Biochemist: The target is an HPr family phosphocarrier protein from Schlesneria.

Its sequence is: MSEPTVHRRKVTVVNEQGLHFRPCQLIALAVQQHQSSMIITRGSTRADAKSLLELLALAAEQGTDLELEASGPDAVDVLSEVSELFSRGFQTPNQSH

The starting antibody Fv, with heavy (HC) and light (LC) chains each numbered sequentially, is: VH: EVQLVQSGAEVKKPGASVKVSCKASGYTFTDGNMYWVRQAPGQGLEWIGEIYLNFGFVNFNEKFKSRATLTVDTSTSTAYLELSSLRSEDTAVYYCARDNNDNYWGQGTLVTVSS VL: DIQMTQSPSSLSASVGDRVTITCKASQNIYSRVAWFQQKPGKAPKGLIRSASTSYSGVPSRFSGSGSGTDFTLTISSLQPEDFATYYCQQYYLFQVTFGQGTKVEIK

Predicted starting complex, target first:
């Protein structure tokens, strides 16, 4: 049997405050809206991207490089969406106060 | 059976506020989102905003951000949209909806704003 | 701001016809598209999500396709109960926009 295809992409934390509560919320919500799973890795530490608490535990500061790993039917889509969140520094136009 | 039941029609004067309720039943209220859409007479659908109950995350269409408030009462499984500083162009049918694995809509609430 | 442009604005067709409605996004939104049906005087009803995934209970004659910027809703054999207005919706990155709608009239 063939192994499931795993899609990978490297990202950098560019926002000044790093992966604090709000960036982790955005990542978790984006991944939860997809059928695929995602793991985010900082060195040897792995986080399930659907888990707010695991993402916070990465403690990724500005300038930290991370690896995104996705597998599933919409893995390419979720990688692209999460990568765009990172590149925007987690700024969204429709934020509430 | 999932149901979203909205409050009744409202008639308001310009400058007033309206609060539309949406009572949910048949699912775990705190799972997923609740969002609001309006439709002016003879017009298309316009997204107002959403609330994700499991995180308390609220997200608005920029057009409504300064005048709209989304709240929930988990004890009654009811979501609310409040729209303030009403104008005649706010006359519309207001819908609540949720999207999880299935899509459900309330029956709509007509809000008429006239002097 | 992501805009969704539907084509056509309206169409007339006969029972049994294959009907195609298109929606074009102003930027790449991958597969983050839903389609809705609305009959006069009724709330909208979800047909398709994620560009091609049917909601539960949606007749098999309704199908969605596309990715990126170009999306299509197809009704393979139009039925009398299918006259309605159809809307596409994009929901990429927490921004939601509806197309302007396509009215389908039965001859």
């Amino acid at each position: 049997m063939s192994e499931p295809t795993v899609h990978r992409r490297k990202v950098t934390v560019v926002n000044e405050q790093g992966l604090h509560f709000r960036p982790c919320q955005l990542i978790a919500l984006a991944v939860q809206q997809h059928q695929s799973s995602m793991i985010i890795t900082r060195g040897s530490t792995r986080a399930d991207a659907k888990s707010l608490l695991e993402l916070l535990a990465l403690a990724a500061e500005q300038g930290t490089d991370l690896e995104l790993e996705a597998s599933g039917p919409d893995a390419v889509d979720v990688l692209s969406e999460v990568s765009e969140l990172f590149s925007r520094g987690f700024q969204t136009p429709n934020q509430s106060h | 059976e999932v149901q979203l039941v909205q409050s009744g029609a409202e008639v308001k004067k310009p400058g007033a506020s309206v609060k539309v309720s949406c009572k949910a039943s048949g699912y775990t209220f705190t799972d997923g989102n609740m969002y609001w859409v309006r439709q002016a007479p003879g017009q298309g659908l316009e997204w107002i905003g959403e609330i994700y109950l499991n995180f308390g995350f609220v997200n608005f269409n920029e057009k409504f951000k300064s005048r709209a408030t989304l709240t929930v009462d988990t004890s009654t499984s009811t979501a609310y949209l409040e729209l303030s500083s009403l104008r005649s162009e706010d006359t519309a049918v207001y819908y609540c909806a949720r999207d999880n694995n299935d899509n459900y809509w309330g029956q709509g609430t007509l809000v008429t704003v006239s002097s | 701001d992501i805009q969704m442009t539907q084509s056509p604005s309206s169409l007339s067709a006969s029972v049994g016809d294959r009907v195609t409605i298109t929606c074009k996004a102003s930027q790449n939104i991958y597969s983050r598209v839903a389609w809705f049906q609305q009959k006069p005087g009724k709330a909208p009803k979800g047909l398709i999500r994620s560009a091609s995934t049917s909601y539960s209970g949606v007749p098999s004659r309704f199908s969605g396709s596309g990715s990126g910027t170009d999306f299509t809703l197809t009704i393979s054999s139009l039925q009398p109960e299918d006259f309605a207005t159809y809307y596409c919706q994009q929901y990429y990155l927490f921004q939601v926009t509806f197309g302007q709608g396509t009215k389908v009239e039965i001859k």

All structures and effects on binding here are computed from a model's assessment of the interface, not measured.

What does LC Y30→G, in CDR-L1, do?

Structural biologist: It comes out ahead in the prediction and becomes the reference, the design to beat. The tyrosine lies against target D77 and S80 and hydrogen bonds to S80, while glycine makes no lasting contact. Lost contacts don't explain a gain, though the large ring may fit poorly beside this helix.

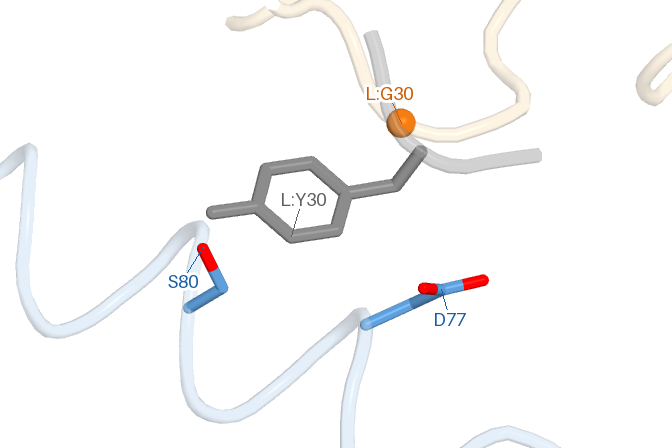
LC Y30→G near target D77 and S80, with the old side chain gray, the new residue orange and the target's residues blue. Throughout, dashed lines are the polar contacts of just the one model drawn; the description keeps to bonds found in a majority of the models.

Biochemist: And LC R32→M, in the same loop?

Structural biologist: Predicted affinity is far lower, so arginine stays. It hydrogen bonds to target Q33 and forms a salt bridge with target E81. Methionine has neither the charge nor the donor groups for that, and the model no longer places the antibody reliably.

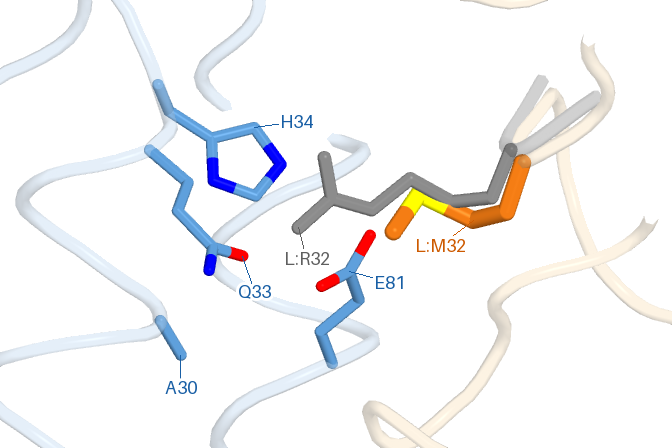
LC R32→M overlaid on the earlier pose, with target A30, Q33, H34 and E81.

Biochemist: What about LC Q27→P, also in CDR-L1?

Structural biologist: That swap is predicted to boost binding and joins G30 in the reference. Glutamine only grazes target E84 and R88, and proline has no steady partner. Elsewhere, LC R32 settles against target Q33 and H34, and LC L93 gains a backbone hydrogen bond to E81, while LC Y92 lets go of E84. Proline restricts the backbone, so it may help indirectly by shaping the loop.

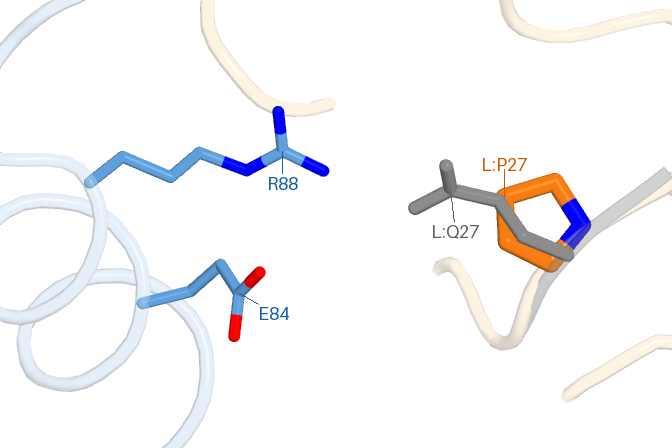
LC Q27→P with target E84 and R88.

Biochemist: How does LC Y92→L fare, in CDR-L3?

Structural biologist: It falls far behind in the prediction and is dropped. Tyrosine rests on target E81, but with leucine there is no dependable pose to inspect. A shorter, branched side chain apparently cannot stand in for it.

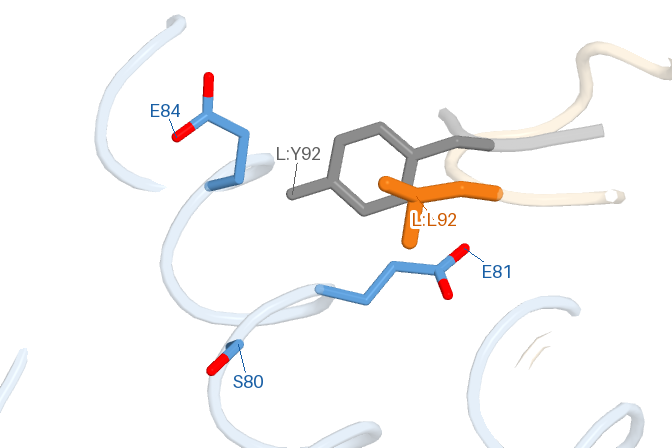
LC Y92→L with target S80, E81 and E84.

Biochemist: And LC F94→E, further along that loop?

Structural biologist: Predicted affinity is lower, so phenylalanine remains. Its ring covers target L26, L29, A30 and T92. Glutamate instead forms a salt bridge with target R22, and the pose shifts. Some contacts appear, but HC Y52 and HC F55 lose their hydrogen bonds to target Q33 and Q25. The charge pair seems a poor trade for covering a largely nonpolar patch.

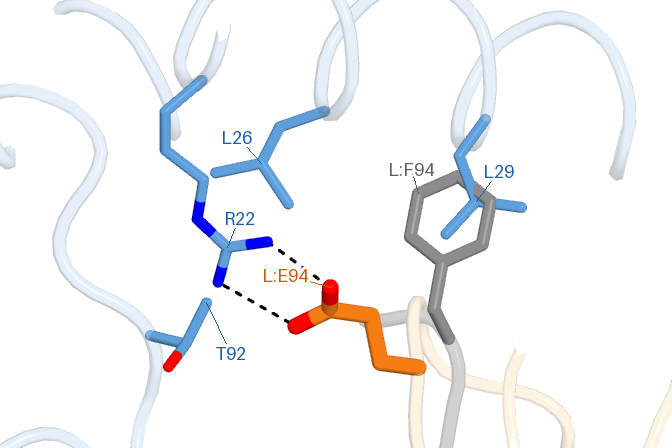
LC F94→E, the old binder overlaid on the new pose, with target R22, L26, L29 and T92.

Biochemist: Back in CDR-L1, what comes of LC G30→R?

Structural biologist: This step is predicted to diminish binding, and the reference holds. Arginine leans on target D77, which glycine only brushes, yet forms no salt bridge. LC Y92 regains its hydrogen bond to target E84, but those from LC S31 to D77 and LC L93 to E81 go, as does the contact between LC R32 and H34.

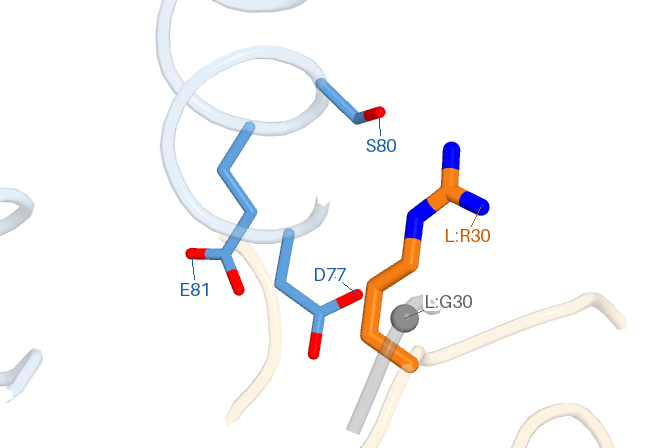
LC G30→R with target D77, S80 and E81.

Biochemist: What about LC G30→L?

Structural biologist: Predicted affinity is higher, and the reference now carries L30 with P27. Where glycine hardly reaches the target, leucine lies across D77, S80 and E81. Even polar residues offer carbon atoms to pack against, and that fit probably outweighs losing the LC S31 hydrogen bond to D77 and the packing of LC R32 against Q33.

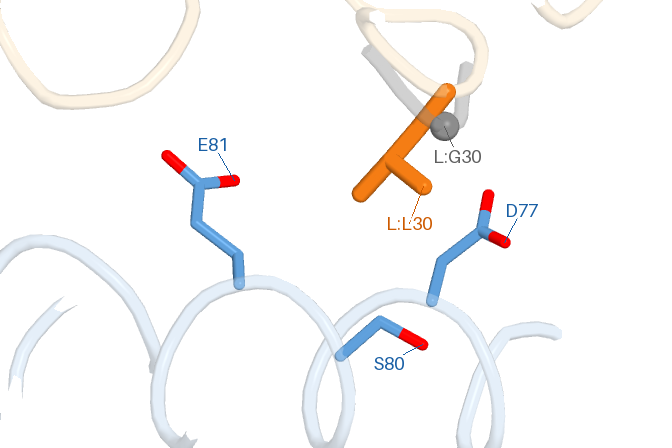
LC G30→L with target D77, S80 and E81.

Biochemist: What does LC T53→I do, in CDR-L2?

Structural biologist: It comes out about level in the prediction and isn't kept. Neither side chain engages the target consistently.

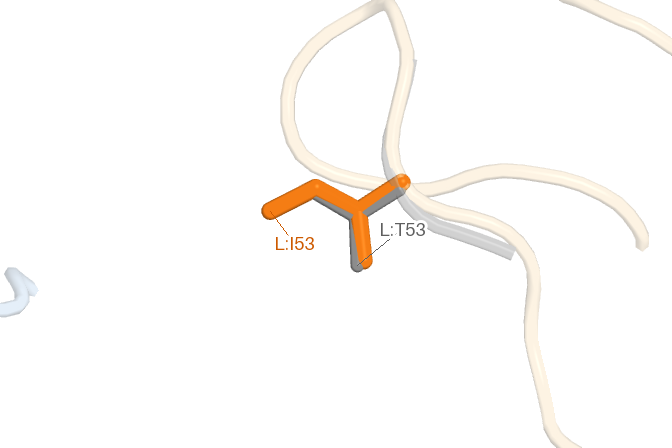
LC T53→I, with no target residue near enough to draw.

Biochemist: And LC F94→W, in CDR-L3?

Structural biologist: It is predicted to diminish binding sharply, so the reference stands. Phenylalanine here touches target L26, L29, A30 and L85. Tryptophan keeps L26 and L29 but exchanges the others for T92. LC R32 also leaves target H34, and LC L93 loses its backbone hydrogen bond to E81. The larger ring may be unable to sit as snugly.

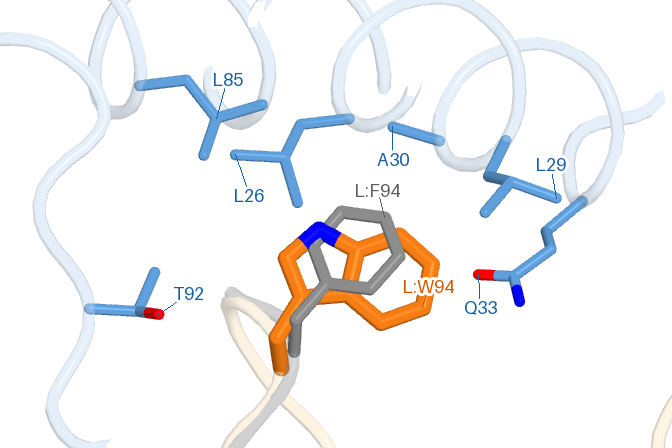
LC F94→W with target L26, L29, A30, Q33, L85 and T92.

Biochemist: How about LC Y92→F?

Structural biologist: Predicted affinity is much lower, and tyrosine stays. Phenylalanine still touches target E81 and adds E84, but the interface loosens elsewhere: HC F57 leaves target Q25, HC V58 loses its backbone hydrogen bond to R22, and LC F94 leaves L85. The hydroxyl seems to matter, although it has no steady hydrogen bond to the target in the reference, so its own contacts don't say why.

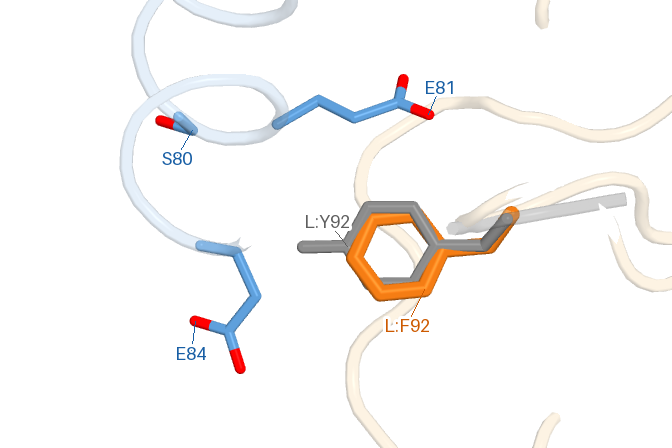
LC Y92→F with target S80, E81 and E84.

Biochemist: And LC Y92→R?

Structural biologist: That lands far behind in the prediction and is discarded. Arginine trades tyrosine's packing on target E81 for a salt bridge with E84. LC L93 gains packing on E81, but the same two HC contacts disappear, and LC Q95 parts from target P93. Again, a new salt bridge doesn't appear to cover the losses.

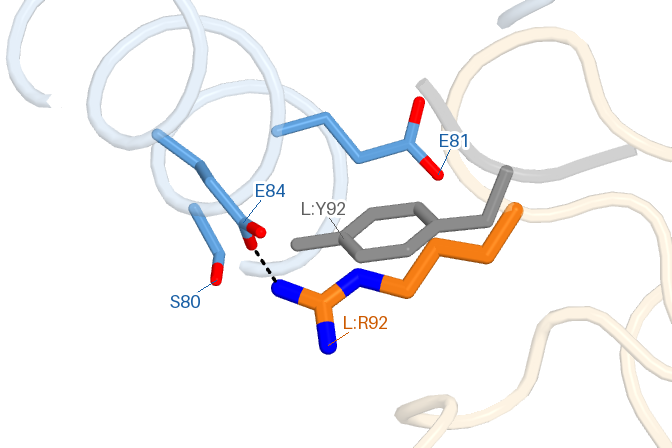
LC Y92→R with target S80, E81 and E84.

Biochemist: What happens with LC L30→Q?

Structural biologist: The swap is predicted to diminish binding greatly, so leucine remains. Glutamine touches target D77 and hydrogen bonds to its backbone, but gives up S80 and E81. LC R32 loses target H34, and LC L93 its bond to E81. Broad packing seems worth more here than the added hydrogen bond.

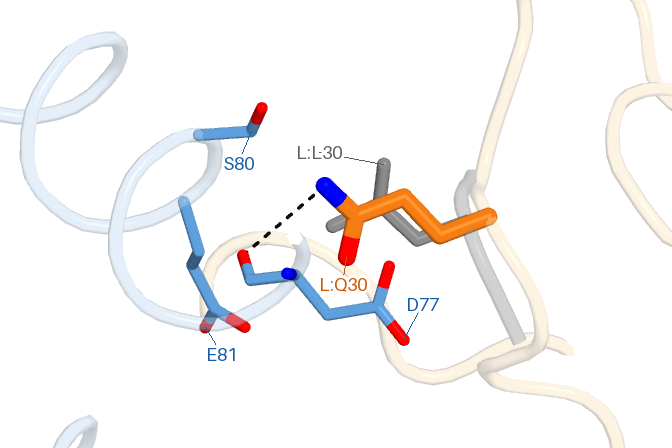
LC L30→Q with target D77, S80 and E81.

Biochemist: And LC F94→I?

Structural biologist: Predicted affinity is far lower, leaving the reference unchanged. No trustworthy pose emerges. Isoleucine is nonpolar too, so phenylalanine's fit against target L26, L29, A30 and L85 probably depends on its reach and flat shape as well.

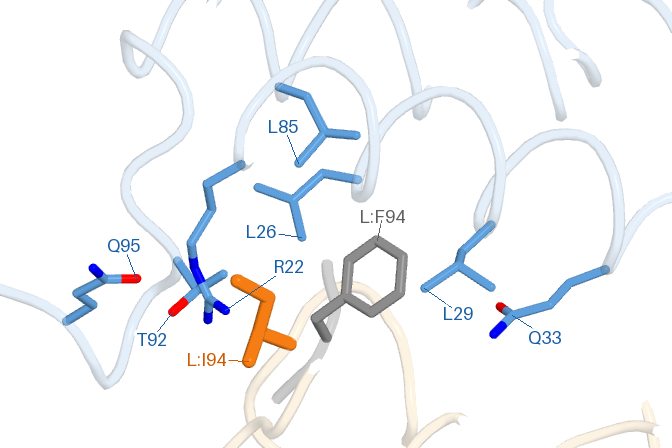
LC F94→I overlaid on the earlier pose, with target residues including L26, L29, Q33 and L85.

Biochemist: What does LC L30→Y do?

Structural biologist: Restoring the starting residue comes out far behind in the prediction, and leucine is retained. Tyrosine keeps only target S80, losing D77 and E81. The links from HC F57 to target Q25, HC V58 to R22 and LC F94 to L85 also vanish, suggesting that the ring disturbs how both chains sit.

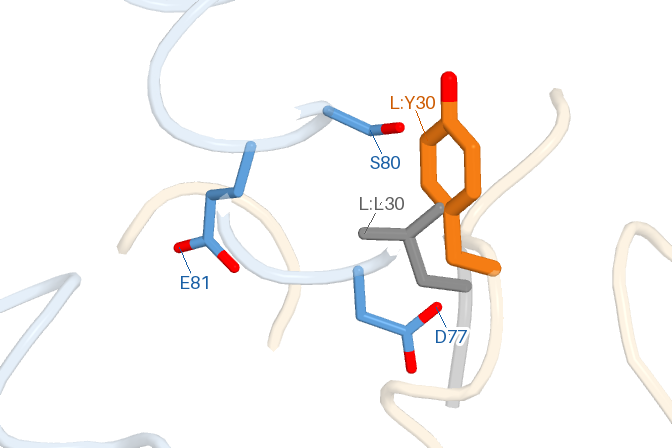
LC L30→Y with target D77, S80 and E81.

Biochemist: And LC Q95→N, in CDR-L3?

Structural biologist: Predicted affinity is essentially unchanged, so glutamine stays. The shorter asparagine still touches target P93 but loses the contact and hydrogen bond with N94, and LC F94 slips off L85. That bond to the target's loop seems dispensable.

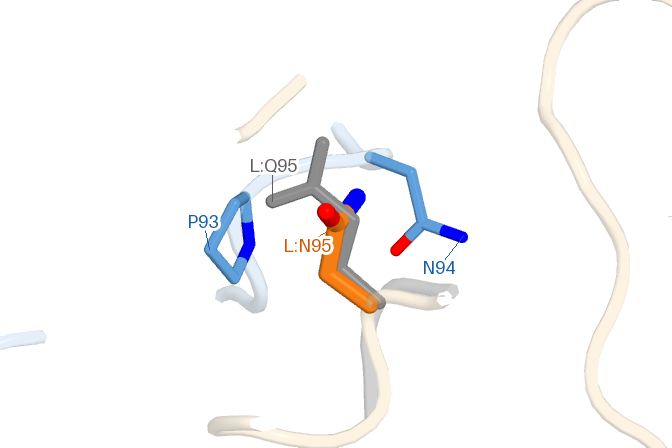
LC Q95→N with target P93 and N94.

Biochemist: Which design is best overall?

Structural biologist: The one with LC Q27→P and LC Y30→L, which comes out far ahead of the start in the prediction and has a confidently modelled interface.

Its sequence is: VH: EVQLVQSGAEVKKPGASVKVSCKASGYTFTDGNMYWVRQAPGQGLEWIGEIYLNFGFVNFNEKFKSRATLTVDTSTSTAYLELSSLRSEDTAVYYCARDNNDNYWGQGTLVTVSS VL: DIQMTQSPSSLSASVGDRVTITCKASPNILSRVAWFQQKPGKAPKGLIRSASTSYSGVPSRFSGSGSGTDFTLTISSLQPEDFATYYCQQYYLFQVTFGQGTKVEIK

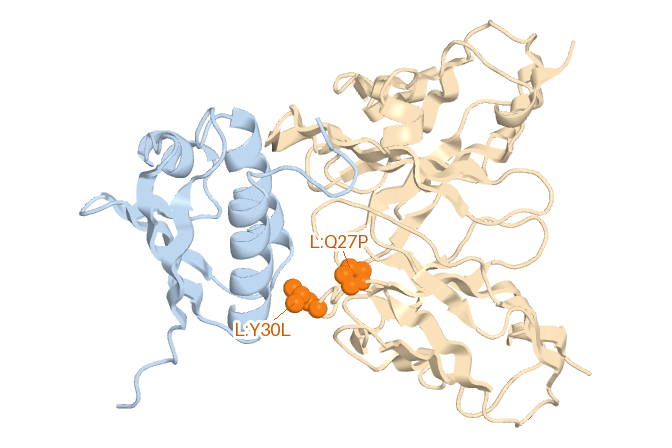
The final complex, with the target pale blue, the binder pale orange and the side chains changed from the start as orange spheres.

Biochemist: So what does this target want from a binder?

Structural biologist: The predictions favor aromatic cover for the patch around target L26 and L29. Phenylalanine at LC 94 does better than a larger, branched or charged replacement. HC Y52, F55 and F57 line the same helix, though no step tests them.

Along the target helix from D77 to L85, they favor leucine's medium-sized nonpolar side chain at LC 30, tyrosine at LC 92, and arginine at LC 32 linking target E81 to Q33. The untested LC L93 adds packing and a backbone hydrogen bond. Proline is preferred at LC 27, perhaps for loop shape, while LC 53 and 95 tolerate the swaps tried.

They disfavor tyrosine or long polar side chains at LC 30, removing the charge at LC 32 or the hydroxyl at LC 92, and giving up well-fitted packing for an isolated salt bridge or hydrogen bond.